# Reading a minibinder interface on an ascorbate-specific EIIA protein

The binder covers a surface of the ascorbate-specific PTS system EIIA component where a helix, studded with hydrophobic and small polar side chains, runs beside a patch containing histidine, tyrosine and isoleucine.

Target sequence: MSLRRLAEAFADNSIRVKAAALDREHAIELAGDLLVASGRTTPEYTASMVDVLDSHGPYFVIAPGIALAHAKPSEFVLSTGLSLLTLAEPIVFGNDANDPVELVFGLCAIDHNSHIEMLAELSTLLSDNDAVNILLNAGDTEQIRSIFE

The 72-residue minibinder meets this surface with two helices.

Starting sequence: SKYEKEKRELEAFQKKAAEIYNERAQIVKEAPTERNKKELRLAARLFYSLLYVSFPQFSKEIDEFMRKLMAN

Predicted complex (target, then binder):
Amino acid sequence: MSLRRLAEAFADNSIRVKAAALDREHAIELAGDLLVASGRTTPEYTASMVDVLDSHGPYFVIAPGIALAHAKPSEFVLSTGLSLLTLAEPIVFGNDANDPVELVFGLCAIDHNSHIEMLAELSTLLSDNDAVNILLNAGDTEQIRSIFE
Amino acid sequence: SKYEKEKRELEAFQKKAAEIYNERAQIVKEAPTERNKKELRLAARLFYSLLYVSFPQFSKEIDEFMRKLMAN
């Protein structure tokens, strides 16, 4: 099983474990700021992610305990990539079937189409219960990176 | 126009999404394990999420596309 696109998607400084977030908006801000810290976006992209939260927040929750936060491609995206925020305490996002959320991925893309194979790899990873357990229990970023690298 | 550009981008996404979904649906048909079924459901969830955020003015078209895709 190839996870090469995921390994490339998670640049340096793109992962934070056991973060304390106040609510879903704060969690989205933290995930977006990891995209900034890893050189993928400008801070305006984080604001874009937060702007869509009220109207599309429940759609960010893609599986039990897992959210993928994103906004439209824009000039604020410098390269396509992912961030990952694992939460010290679970947070309600408003998706009754899948709340509470413990894993928040941030996604940025330079266009609407170039990221779909990377996202197919993400769905393959998230279908692996052993991999998800590693993400949920990791104490540092190296433990997470060992899944892809 | 902006509308026509976004519609072309939507259609391009739909084509690639359908290719991936249908490949996984065939895998489930041949080997209906819980992992293969989960992988198919996650693809659908990811595609829905991306489509609604990326193309909010096309919500009716997105619903019809996903309904047809998941029915076959």
């Amino acid at each position: 099983m190839s996870l090469r696109r995921l390994a490339e998607a998670f640049a340096d400084n793109s992962i934070r474990v056991k973060a304390a977030a106040l609510d879903r908006e704060h969690a989205i801000e933290l995930a977006g700021d990891l995209l900034v810290a890893s050189g993928r976006t400008t801070p305006e992209y984080t604001a874009s992610m937060v702007d869509v939260l009220d109207s599309h927040g429940p759609y960010f929750v893609i599986a039990p305990g897992i959210a993928l936060a994103h906004a439209k491609p824009s000039e604020f995206v410098l390269s396509t990539g992912l961030s990952l925020l694992t939460l010290a305490e679970p947070i309600v996002f408003g998706n009754d079937a899948n709340d509470p959320v413990e894993l928040v991925f941030g996604l940025c893309a330079i266009d609407h189409n170039s990221h779909i194979e990377m996202l197919a790899e993400l769905s393959t990873l998230l279908s692996d219960n052993d991999a998800v357990n590693i993400l949920l229990n990791a104490g540092d970023t190296e433990q997470i990176r060992s899944i892809f690298e | 126009s902006k509308y026509e550009k976004e519609k072309r981008e939507l259609e391009a996404f739909q084509k690639k999404a359908a290719e991936i979904y249908n490949e996984r649906a065939q895998i489930v048909k041949e080997a209906p394990t819980e992992r293969n079924k989960k992988e198919l459901r996650l693809a659908a969830r990811l595609f829905y999420s991306l489509l609604y955020v990326s193309f909010p003015q096309f919500s009716k078209e997105i619903d019809e596309f996903m309904r047809k895709l998941m029915a076959n």

Every structure and outcome here reflects a prediction model's view of the interface, not a laboratory measurement. Each candidate is compared with the parent sequence, meaning the best design up to that point.

## 1. Tyrosine in place of Glu39

Glu39, on the binder's second helix, hydrogen-bonds to target Thr124 and rests against Thr124 and Ser127. With tyrosine in place, the target is predicted to be engaged less well than by the parent sequence.

The ring lies against target Ser123 and Thr124, but the hydrogen bond is gone, as are the first helix's bonds to target Asn113. The bulkier residue probably disturbs how the binder sits. Glutamate stays.

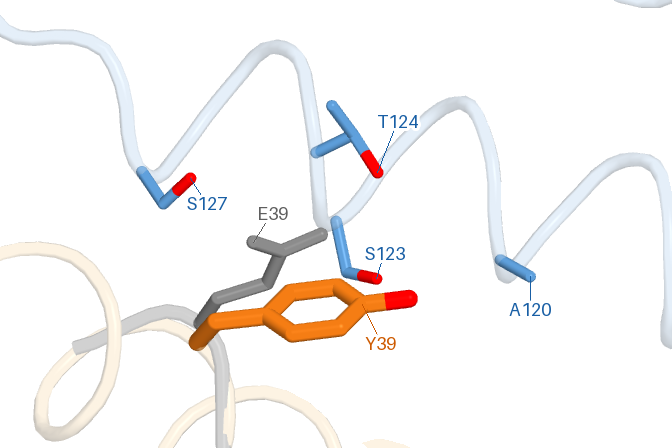
Tyrosine (orange) in place of Glu39 (gray), with target Ser123, Thr124 and Ser127 in blue. Each close-up shows one of several predicted models, with close polar atoms joined by dashes; the description keeps to bonds found in a majority of the models.

## 2. Lysine in place of Glu6

Glu6, early in the first helix, only grazes target Lys72. Given lysine here, the binder is expected to bind less strongly.

Binder Lys6 and Ser54 both gain hydrogen bonds to target His112, so the contacts do not explain the loss. A positive charge near Lys72 may be unwelcome. The replacement is dropped.

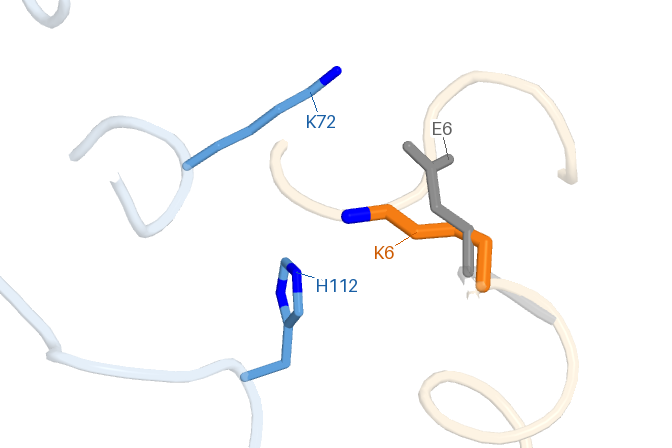
Lysine in place of Glu6, with target Lys72 and His112.

## 3. Asparagine in place of Lys16

Lys16, on the first helix, hydrogen-bonds to the backbone of target Asn113 and leans on Ile116. Computed binding with asparagine is essentially unaltered.

Asparagine also bonds to Asn113 and touches Ile116, so the lysine's length and charge seem unnecessary. The parent sequence stands.

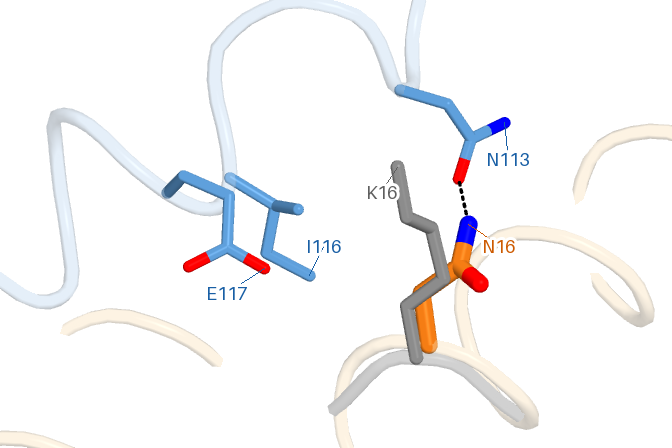
Asparagine in place of Lys16, with target Asn113, Ile116 and Glu117.

## 4. Leucine in place of Lys38

On the second helix, Lys38 lies against target Ser127 and hydrogen-bonds to Asn129. In the leucine variant, the modelled interaction is favoured.

Leucine keeps the Ser127 contact and gives up the hydrogen bond, while binder Leu50 now reaches target Leu107. An uncharged side chain may be cheaper to shield from water here. Leu38 is carried forward.

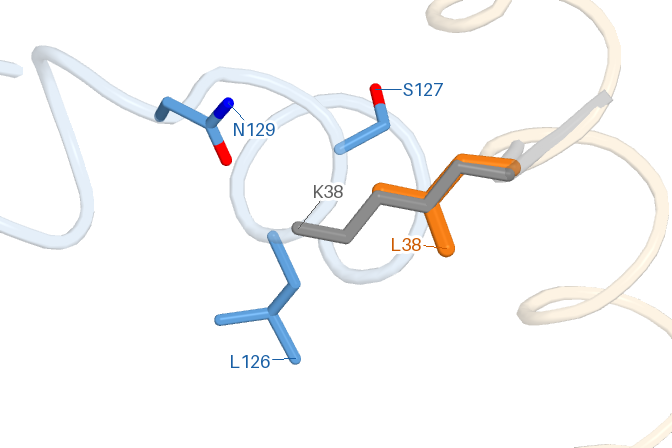
Leucine in place of Lys38, with target Leu126, Ser127 and Asn129.

## 5. Methionine in place of Tyr52

Binder Tyr52, late in the second helix, sits against target Tyr59. With methionine in place, predicted engagement is better than the parent sequence's.

Methionine still meets Tyr59, and now binder Tyr48 does too, while binder Phe13 picks up target His115. Removing the bulky ring plausibly lets the helix settle. Met52 joins the parent sequence.

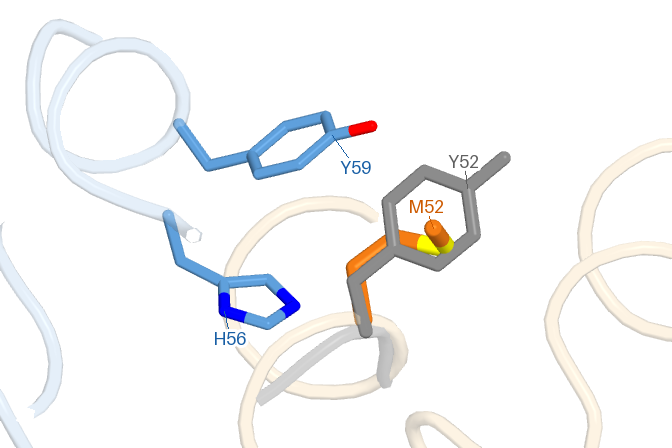
Methionine in place of Tyr52, with target His56 and Tyr59.

## 6. Glycine in place of Glu9

Glu9, on the first helix, rests on target His112. With glycine here, the binder is expected to bind about as strongly.

Glycine only brushes target His112 and Asn113, which suggests that the glutamate's contact contributes little. The replacement is not kept.

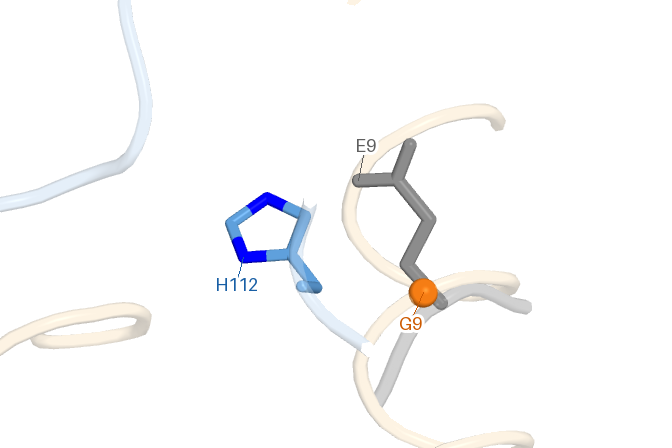
Glycine in place of Glu9, with target His112.

## 7. Glycine in place of Leu50

Leu50 points from the second helix into target His70, Leu107, His115 and Leu119. Computed binding with glycine is far tighter.

Glycine itself hardly reaches the target, but binder Leu46 and Phe47 now both meet target Leu119. Binder Phe13 shifts from target His115 to His112, and binder Pro56 leaves target Lys72. The leucine was probably propping the surfaces apart, and a closer fit would outweigh glycine's usual cost to a helix. Gly50 is carried forward.

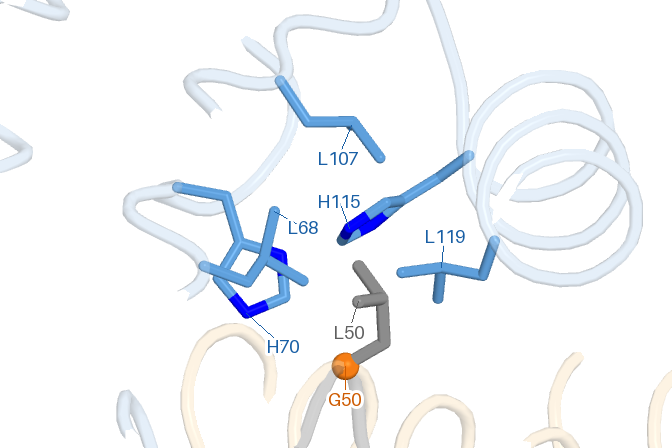
Glycine in place of Leu50, with target His70, Leu107, His115 and Leu119.

## 8. Aspartate in place of Arg24

Arg24 extends from the first helix to hydrogen-bond with target Ser123, Thr124 and the backbone of Ala120. In the aspartate variant, the predicted interaction is largely unaffected.

Aspartate makes no lasting contact. Perhaps the arginine's bonds only just repay the cost of displacing water and fixing a flexible side chain. Arg24 remains.

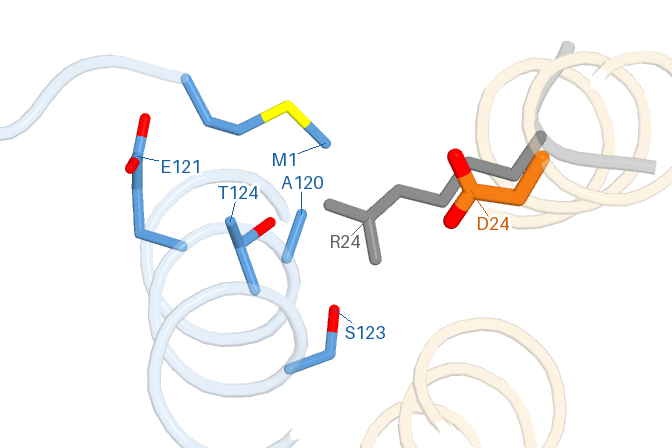
Aspartate in place of Arg24, with target Ala120, Ser123 and Thr124.

## 9. Tyrosine in place of Leu38

Binder Leu38 lies against target Ser127. With tyrosine in place, the target is modelled as engaged about as well as by the parent sequence.

The ring makes the same contact, so this position appears to accept uncharged side chains of quite different shapes. Leucine is retained.

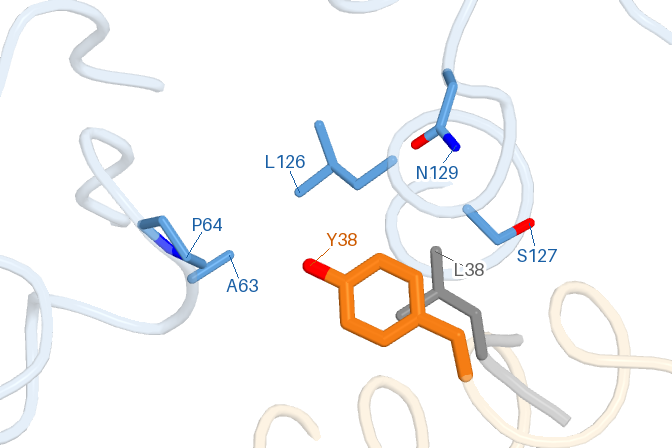
Tyrosine in place of Leu38, with target Leu126, Ser127 and Asn129.

## 10. Methionine in place of Lys16

In the current parent sequence, Lys16 runs along target Asn113, Ile116 and Glu117, forming a salt bridge with the last. Given methionine, the binder is predicted to bind about as strongly.

Methionine covers the same residues without the charge, implying that the salt bridge is worth little. Lysine stays.

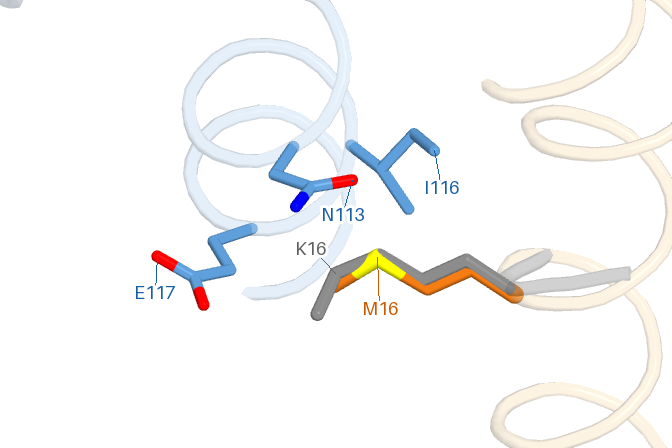
Methionine in place of Lys16, with target Asn113, Ile116 and Glu117.

## 11. Arginine in place of Phe13

Phe13, on the first helix, lies across target His112 and Ile116. Computed binding with arginine is far weaker.

Arginine keeps His112 but loses Ile116. The likely trouble is a long, charged side chain in a partly hydrophobic site with no acidic partner. It is not adopted.

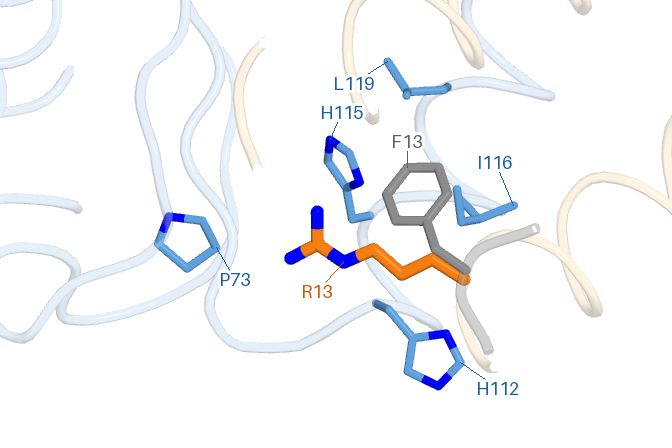
Arginine in place of Phe13, with target His112, His115, Ile116 and Leu119.

## 12. Alanine in place of Lys16

Binder Lys16 still touches target Asn113 and Ile116 and pairs with Glu117. In the alanine variant, the modelled interaction is essentially unaffected.

Alanine only skims Ile116, and binder Phe47 loses touch with target Ala120. Even the packing at position 16 therefore seems dispensable. The parent sequence is unchanged.

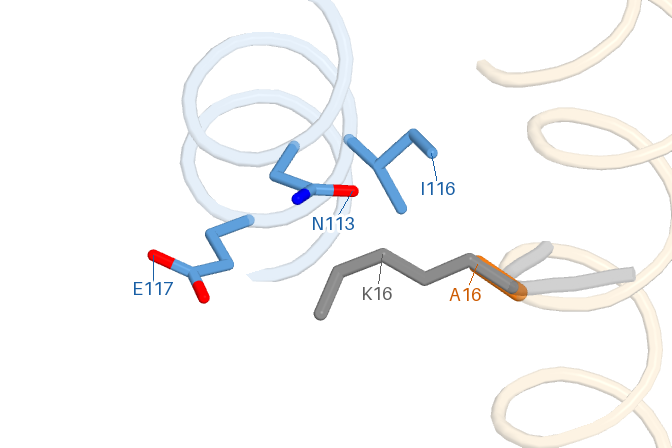
Alanine in place of Lys16, with target Asn113, Ile116 and Glu117.

## 13. Lysine in place of Met52

Binder Met52 now sits against target His56 and Tyr59, with a backbone hydrogen bond to His56. With lysine in place, predicted engagement roughly matches the parent sequence's.

The backbone bond and the Tyr59 contact survive, presumably because lysine's aliphatic stem can stand in for methionine. Met52 stays.

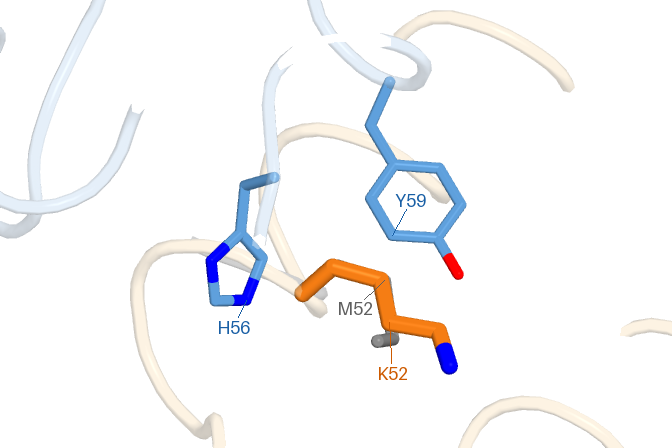
Lysine in place of Met52, with target His56 and Tyr59.

## 14. Arginine in place of Ser54

Ser54, at the end of the second helix, lies just within reach of target Lys72, Pro73, His112 and His115. Given arginine, the binder is expected to bind less strongly.

Arginine presses on Pro73 and His112 and hydrogen-bonds to the latter. These gains do not account for the result, though crowding or repulsion from Lys72 might. Serine is kept.

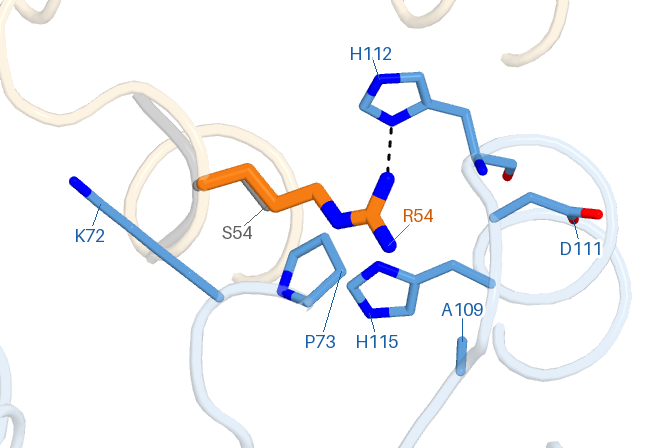
Arginine in place of Ser54, with target Lys72, Pro73, His112 and His115.

## 15. Valine in place of Met52

Binder Met52 spans target His56 and Tyr59, its backbone bonded to the histidine. Computed binding with valine is about the same.

Valine retains only the packing against His56. Since methionine, lysine and valine perform alike, the earlier gain probably came from removing tyrosine. Methionine remains.

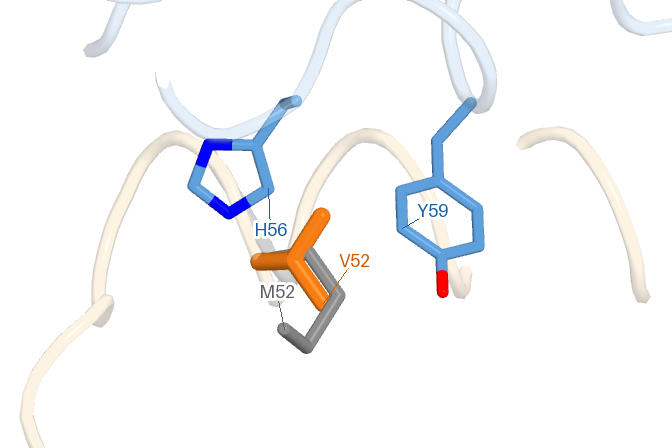
Valine in place of Met52, with target His56 and Tyr59.

## 16. Serine in place of Phe13

The ring of binder Phe13 covers target His112 and Ile116. In the serine variant, the predicted interaction is largely unaffected.

Serine scarcely reaches either, but binder Ala17 now meets Ile116 and binder Ser54 hydrogen-bonds to target His115, which may compensate. Arginine's penalty thus seems to stem from its own charge or length more than from the missing ring. Phe13 stays.

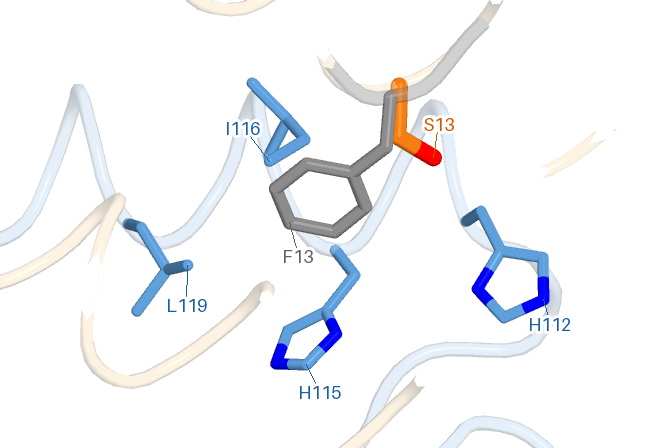
Serine in place of Phe13, with target His112, His115 and Ile116.

## The best design and what the target wants

The best design combines leucine in place of Lys38, glycine in place of Leu50 and methionine in place of Tyr52. It is predicted to bind far better than the start, with a confidently modelled interface.

Final sequence: SKYEKEKRELEAFQKKAAEIYNERAQIVKEAPTERNKLELRLAARLFYSGLMVSFPQFSKEIDEFMRKLMAN

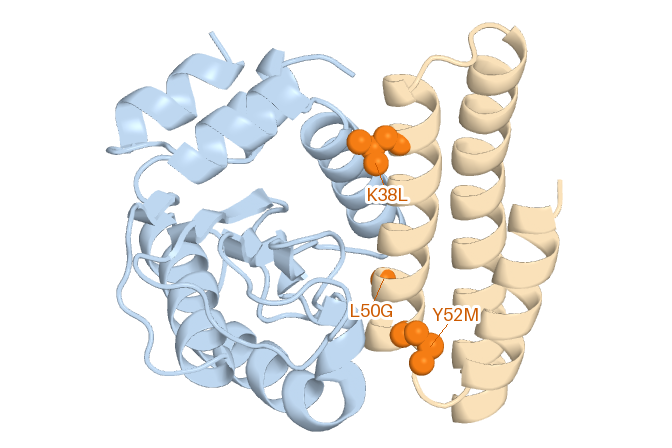
The final complex, with the target pale blue, the binder pale orange and the replacements at positions 38, 50 and 52 as orange spheres.

The predictions favour a second helix that lies close to the target, above all through glycine at binder position 50. Around it, hydrophobic Leu42, Leu46 and Phe47 cover the target helix from Ile116 to Ser127, Ser49 hydrogen-bonds to target His70 and the Tyr59 backbone, and Val53 meets target His70 and Ala71. These binder residues were not varied, so their importance is inferred from their contacts.

Elsewhere on the binder, the predictions favour hydrogen-bonding glutamate over tyrosine at 39, uncharged leucine or tyrosine at 38, and a non-aromatic residue such as methionine, lysine or valine at 52. Positions 9, 16 and 24 tolerate the replacements tried, and 13 accepts phenylalanine or serine. The predictions argue against leucine's bulk at 50 and against long, positively charged side chains at 6, 13 and 54, all of which face the region around target His112.